The starting design is a 79-residue minibinder that lays two helices against a bacterial quercetin dioxygenase-like cupin family protein. All structures and changes in binding described here come from computation, not experiment.

Target sequence: MKTIQAYKRAPALENSTWYKGLLISQLAGNSDTDGAFDLVESKMKKGTEPPPHIHDREAELFYILAGEIKVFADGQVFTVVAGESVFLPKKIPHAYLIQSEECHVLALMTPGGFLNAINKINAPARTMEIPSDMETYATVDLTSTMAVFIKYGVRMMSPDEIAEQLPAYAIAH

Starting binder sequence: GEEEEEEERRRREEKDEAIRKFQQKLFRLMQRFYSELQQLLDDDGDDDDEFDEVMEEAKEEMEELRFEFMEEVRKARRR

Predicted complex (target, then binder):
């Protein structure tokens, strides 16, 4: 068994990447936790949310540090603000829409692996803020991202599925 | 003053809208190709060449979308 020493960690350039308008800072990775979870801190920009999707393997928890998000989960709708969390079980459809200009969150995914794989293909962050230049938004590696989604069973929903299973999202988006 | 602050707000909103439109087009592209790739994996499972061809097509369309976005970026800088 590997001995992992305890550590203190905060978001900093060396553990941060940019992913489609998100600043993602890895606080605990898959190897640290022996596959139990991934934990990141993120700053997220309104209007750059991922499409609705379903995780075959991972449950997620968002804890809101600042800002406001609306979360759509299998027919439920939550407005989540600072000091609150939302739990998203695996195998249910979900999406979210950032309501504030930015939202700052802790995101936990269990088991670990998927978020760690995504972070490896993201561009390294050059600042501790959401990308300010438009060119950075064009650097996303779509094909590598889709390959990771397929490998980890993260399924993007079709328009028909969204209308049926997340109707409140379809109206709001 | 106030006039300069309002104009800067307008420019920021235009930049955000261009990014949002690019992201929407990107998501539609992802949804289409993901569905096609998943279908290939479910149906026959042993045709890696066809899977690779779809991935290459997705890469080409992403490059076209990226080029279009960068044209918008260049136009915005000239104003």
């Amino acid at each position: 068994m590997k001995t992992i020493q305890a550590y203190k960690r905060a978001p900093a350039l060396e553990n941060s990447t940019w992913y489609k308008g998100l600043l993602i800072s890895q606080l605990a990775g898959n190897s640290d936790t022996d596959g139990a979870f991934d934990l990141v801190e993120s700053k997220m920009k309104k209007g750059t949310e991922p499409p609705p999707h379903i995780h075959d393997r991972e449950a997620e928890l968002f804890y809101i540090l600042a800002g406001e998000i609306k979360v759509f989960a299998d027919g439920q709708v939550f407005t989540v603000v600072a000091g609150e969390s939302v739990f998203l079980p695996k195998k249910i459809p979900h999406a979210y829409l950032i309501q504030s200009e930015e939202c700052h969150v802790l995101a936990l995914m269990t088991p670990g692996g998927f978020l760690n794989a995504i972070n490896k293909i993201n561009a390294p962050a050059r600042t501790m803020e959401i990308p300010s230049d438009m060119e950075t938004y064009a650097t996303v590696d779509l094909t590598s991202t889709m390959a990771v989604f397929i490998k980890y069973g993260v399924r993007m929903m079709s328009p028909d599925e969204i209308a049926e299973q997340l109707p409140a999202y379809a109206i709001a988006h | 003053g106030e006039e300069e602050e309002e104009e800067e707000r307008r420019r920021r909103e235009e930049k955000d809208e261009a990014i949002r439109k690019f992201q929407q087009k990107l998501f539609r592209l992802m949804q289409r190709f993901y569905s096609e790739l998943q279908q290939l994996l479910d149906d026959d499972g042993d045709d890696d060449d066809e899977f690779d061809e779809v991935m290459e097509e997705a890469k080409e369309e992403m490059e076209e979308l990226r080029f279009e976005f960068m044209e918008e970026v260049r136009k915005a800088r000239r104003r």

The binder's first helix supplies most of the interface. Its I19, F22, L26, M30, F33 and Y34 follow a largely hydrophobic target surface from Y137 to M156, while its F27 rests on the target loop at E49 to P51. From the second helix, R66 hydrogen-bonds to the target backbone at A138 and V140. Salt bridges join binder D16 to target K45 and binder R77 to target E135.

Each trial makes replacements in the template, the best binder so far.

## Trial 1

With K15->L, predicted binding is stronger. Leucine gives up lysine's hydrogen bond to the backbone of target S132 but stays against target M134, whose nonpolar side chain probably prefers an uncharged neighbour. Binder I19 now reaches that methionine too. This variant becomes the template.

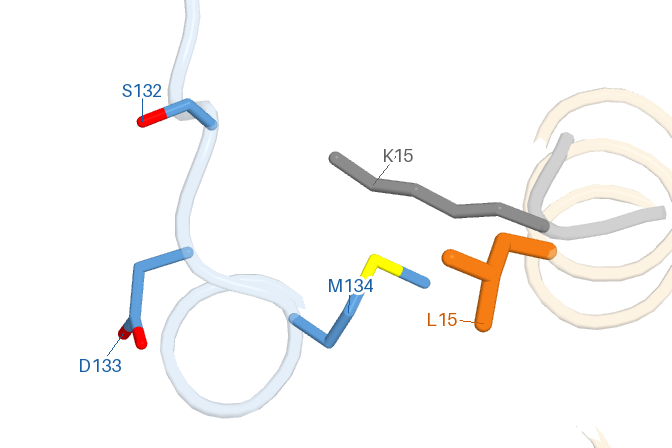
K15->L beside target S132, D133 and M134, with the old side chain gray, the new one orange and target residues blue. Throughout, dashed lines are the polar contacts of just the one model drawn; the description keeps to bonds found in a majority of the models.

## Trial 2

The combination L26->F, M30->L and Q31->I is predicted to bind better. Where leucine met only target V140, F26 also reaches target K20, L142 and T145. L30 keeps methionine's partners and adds target T145 and M146. I31 trades a backbone hydrogen bond with target M157 for contact with target M156. Fuller nonpolar coverage is the likely benefit, although no single replacement can be credited. All three are carried forward.

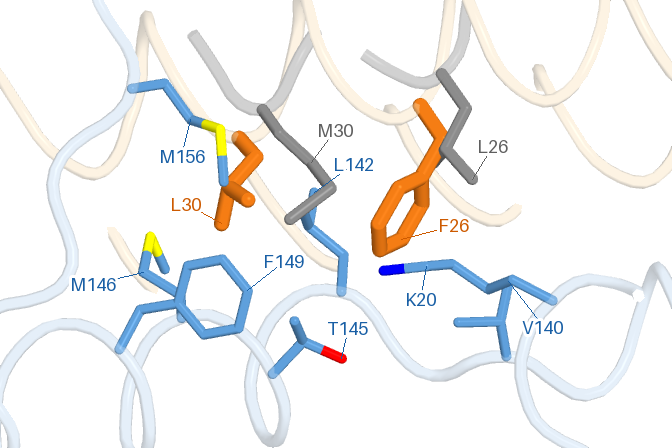
M30->L and L26->F among target K20, V140, L142, T145, M146 and F149.

## Trial 3

R20->I, F26->Y, A58->L and R77->L together make predicted binding much weaker. I20 and L58 settle against target G47 and L142, respectively, but Y26 loses target T145, and L77 cannot form the salt bridge to target E135. Binder R66 also loses its hydrogen bond to target V140. The polar losses may outweigh the added packing.

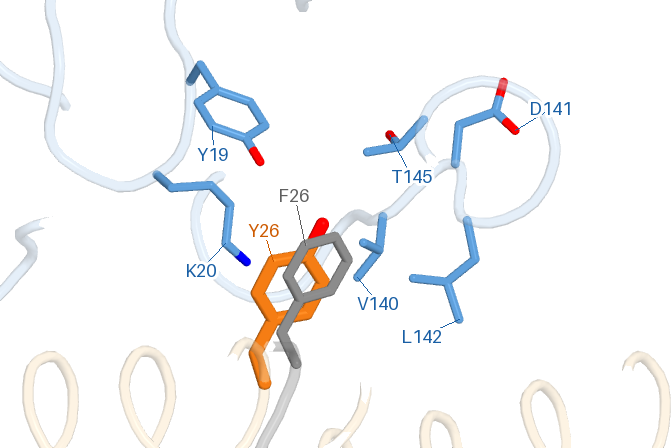
F26->Y near target K20, V140, L142 and T145.

## Trial 4

M62->W leaves predicted binding about the same. Tryptophan retains target L142, reaches target A138 and hydrogen-bonds to target D141, while binder F22 and F26 both lose target V140. Gains and losses plausibly cancel, and the template keeps methionine.

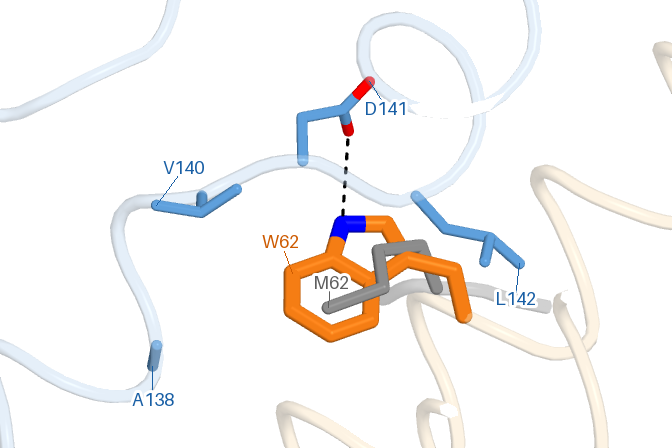
M62->W with target A138, V140, D141 and L142.

## Trial 5

A variant carrying D16->E, F22->R, L30->N and F33->Y is predicted to bind far worse. It cannot be placed reliably on the target, so its contacts are unknown. In the template, F22 and L30 cover nonpolar target residues including V140, L142 and F149, which probably make poor surroundings for arginine and asparagine.

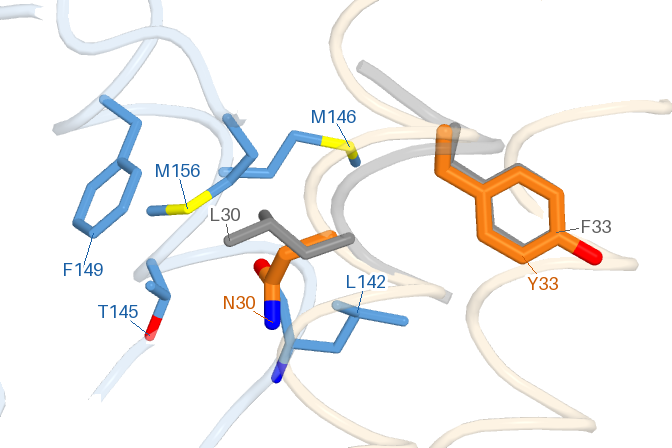
L30->N and F33->Y laid onto the template's pose, near target L142, M146 and F149.

## Trial 6

After L30->F, predicted binding is essentially unchanged. The ring meets the same target residues as leucine (L142, T145, M146, F149 and M156), and binder Y34 regains a hydrogen bond to the backbone of target V154. The site appears to accept a larger hydrophobic group without rewarding it, and leucine stays.

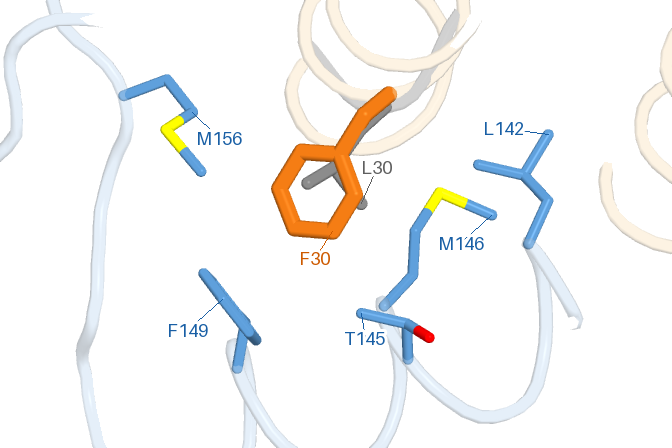
L30->F among target L142, T145, M146, F149 and M156.

## Trial 7

D16->Y, L30->I, A58->I and R77->F weaken predicted binding sharply. No dependable model of the complex emerges. The template's salt bridges to target K45 and E135 both lose their binder partners, and isoleucine's branch near the backbone may fit position 30 poorly, but these possible causes cannot be separated.

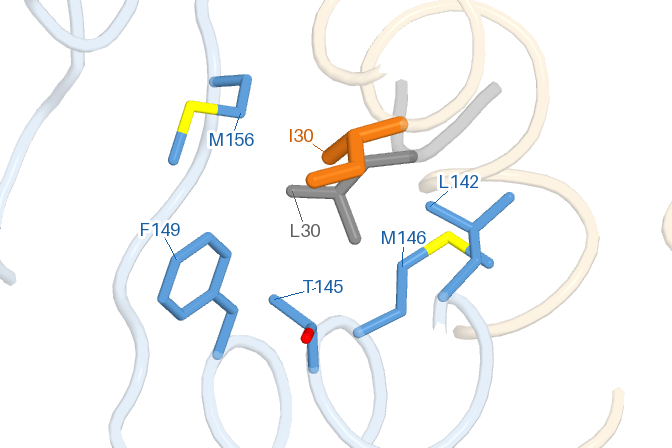
L30->I with target L142, M146, F149 and M156.

## Trial 8

With F26->H, F33->L and R66->H, the design is predicted to bind much worse. Its placement is uncertain. Histidine is probably too short to reproduce the hydrogen bonds from binder R66 to the target backbone, and it is more polar than the phenylalanine at position 26. Leucine also offers target M146 less surface than binder F33 does.

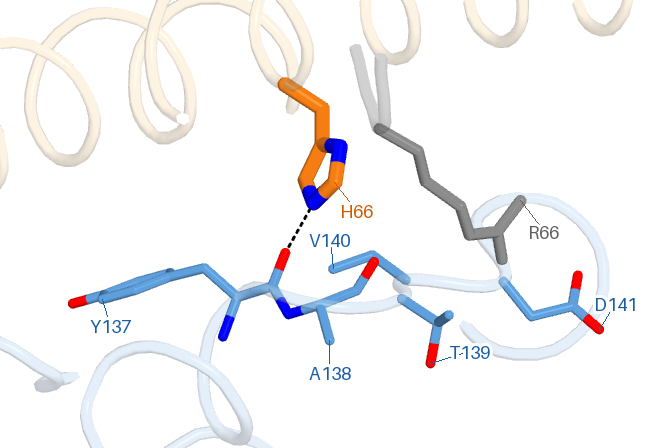
R66->H beside the target stretch from Y137 to D141.

## Trial 9

Combining F26->L, L37->F and R77->I gives far weaker predicted binding. L26 touches only target V140, giving up target K20, L142 and T145. F37 keeps target I150 but loses target M146, and I77 forfeits the salt bridge to target E135. The interface thins at all three sites, and each may contribute.

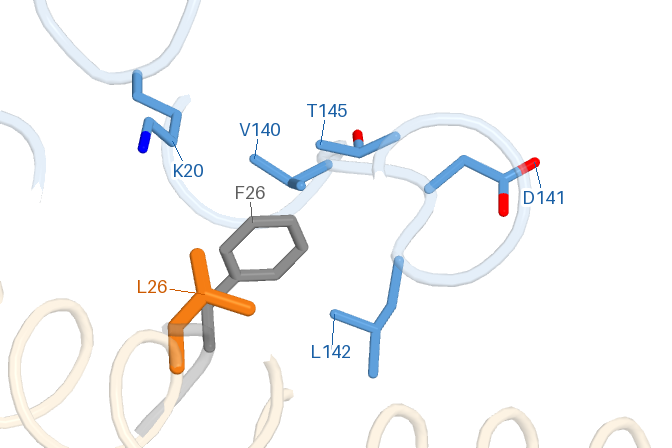
F26->L near target K20, V140, L142 and T145.

## Trial 10

For L15->Y, F26->P and L41->Q, predicted binding is much weaker. The binder has no trustworthy modelled position. Proline is a plausible cause, since it removes the ring that spans target K20, V140, L142 and T145, and lacks the backbone hydrogen-bond donor needed in the middle of a helix.

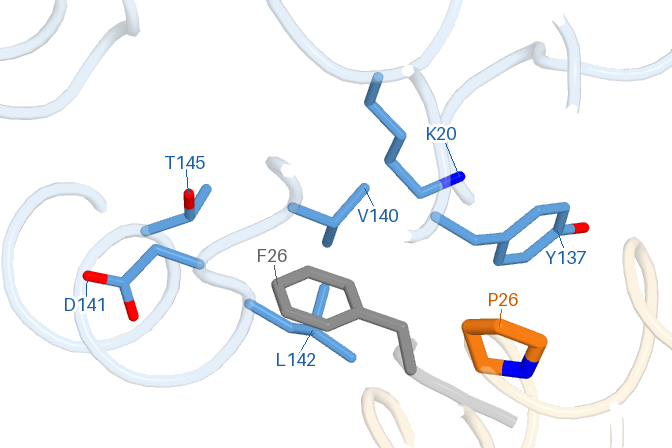
F26->P with target K20, Y137, V140, L142 and T145.

## Trial 11

Q23->M, F33->Y, S35->N and F69->Y yield stronger predicted binding. M23 drops glutamine's hydrogen bond to the backbone of target K20 but lies against target K20, T48 and Y137. N35 reaches target S158, where serine had no stable partner. Both tyrosines preserve the earlier rings' contacts, and Y69 adds a hydrogen bond to the backbone of target M134. The gain may come from extending the interface around an intact centre. All four enter the template.

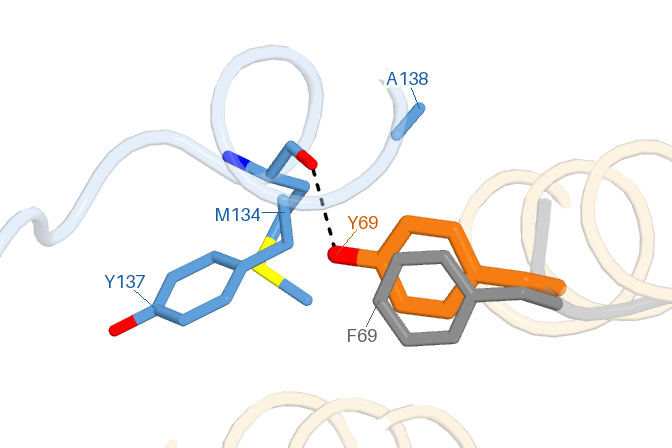
F69->Y beside target M134, Y137 and A138.

## Trial 12

The set R20->E, L30->V, I31->S and A58->Y is predicted to bind far worse. Of leucine's broad patch, V30 retains only target F149. E20 still meets target G47, S31 shifts from target P51 to M156, and Y58 adds target M146. The larger residue at 58 apparently cannot make up for the packing lost around position 30.

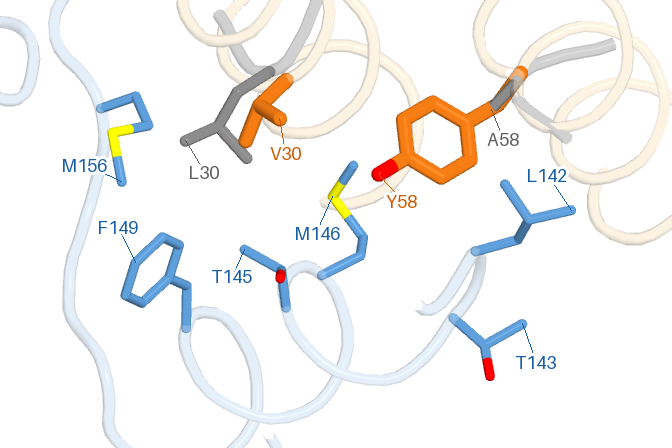
L30->V and A58->Y among target L142, T145, M146, F149 and M156.

## Trial 13

L15->D, F22->L, F26->L and L29->M leave predicted binding much weaker. The modelled arrangement is too uncertain to assign contacts. Judging from the template, aspartate would put a charge beside target M134, and the two leucines would cover less of the target around Y137 and V140 than the rings do.

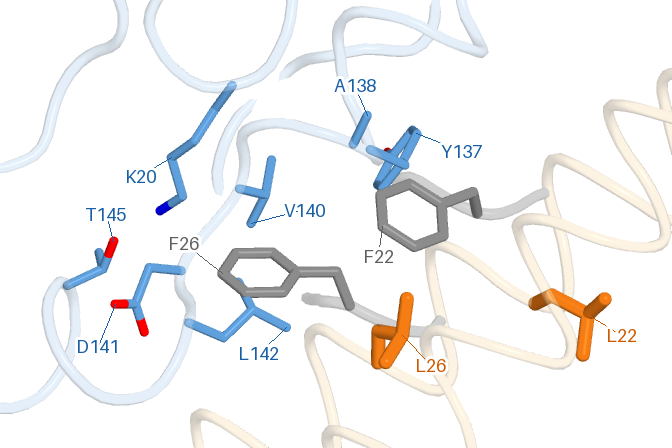
F26->L and F22->L with target K20, Y137, V140 and L142.

## Trial 14

With I19->R, Q38->M and R66->K, predicted binding is weaker. R19 loses target M134 and brings a positive charge close to target K45, whose salt bridge with binder D16 disappears. K66 keeps the backbone hydrogen bonds but lacks the salt bridge that arginine makes to target D141 in the current template. These electrostatic costs probably exceed any benefit from M38 reaching target I150.

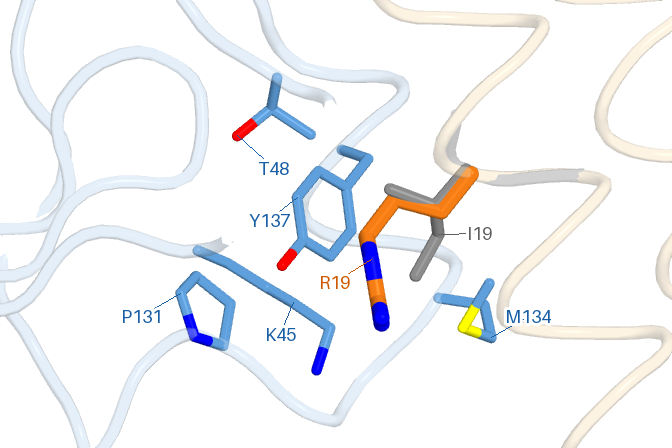
I19->R near target K45, M134 and Y137.

## Trial 15

A design bearing F26->Y, L30->V, Y69->W and M70->R is predicted to bind worse. Y26 gains hydrogen bonds to target K20, T145 and the D141 backbone, and W69 keeps tyrosine's contacts. However, V30 loses target T145 and M146, and R70 leaves target E135 despite their opposite charges. The new hydrogen bonds seem insufficient to repay the lost packing.

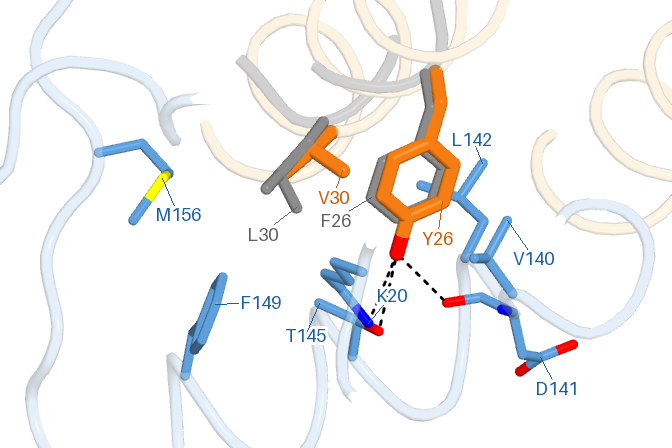
F26->Y and L30->V among target K20, D141, L142, T145 and F149.

## Trial 16

A18->L, Q24->R, L30->F and M70->L make little difference to predicted binding. L18, like alanine, only grazes target M134, and F30 again matches leucine's contacts. L70 adds target A138, whereas R24 loses a hydrogen bond to the backbone of target G47, and binder F26 loses target K20, D141 and T145. The changes appear to balance, and none is kept.

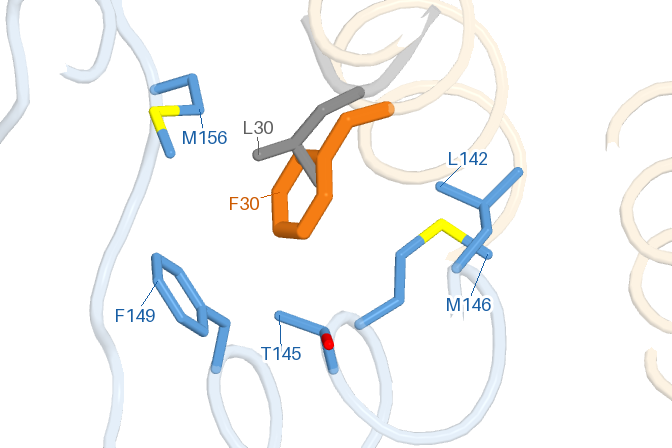
L30->F with target L142, T145, M146, F149 and M156.

## The resulting design and the target's preferences

The best design is the template from trial 11, which is predicted to bind far better than the start. It carries K15->L, Q23->M, L26->F, M30->L, Q31->I, F33->Y, S35->N and F69->Y.

Final binder sequence: GEEEEEEERRRREELDEAIRKFMQKFFRLLIRYYNELQQLLDDDGDDDDEFDEVMEEAKEEMEELRFEYMEEVRKARRR

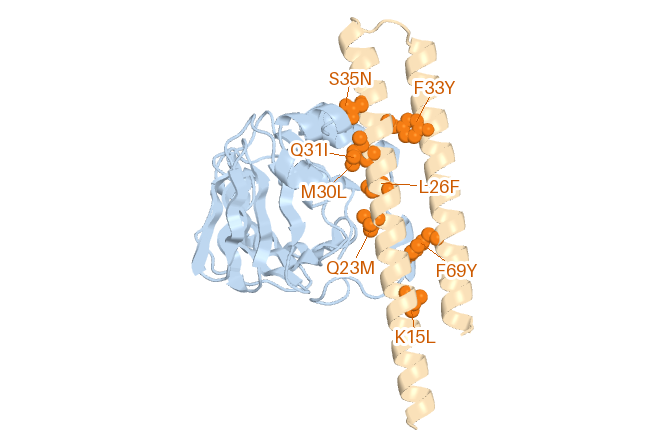
The whole final complex, with the target pale blue, the binder pale orange and side chains that differ from the start as orange spheres.

The predictions favor a continuous hydrophobic face on the binder's first helix. At its centre are phenylalanine at 26, spanning target K20, V140 and L142, and leucine or phenylalanine at 30, against target M146, F149 and M156. Aromatic residues at binder positions 22, 27, 33 and 34 flank this centre, while nonpolar side chains at 15, 19 and 23 cover target M134 and Y137.

Around that face, the favored design holds specific polar pairings: binder D16 with target K45, binder R77 with target E135, binder R66 with target D141 and the nearby backbone, and binder Y69 with the backbone of target M134.

The predictions disfavor variants with valine, isoleucine or asparagine at binder position 30, smaller or more polar residues or proline at 26, new charges at 15, 19 or 22, or broken salt bridges. These cautions are inferences from replacements made in groups. Extra bulk alone, tried at 30 and 62, brings no predicted gain.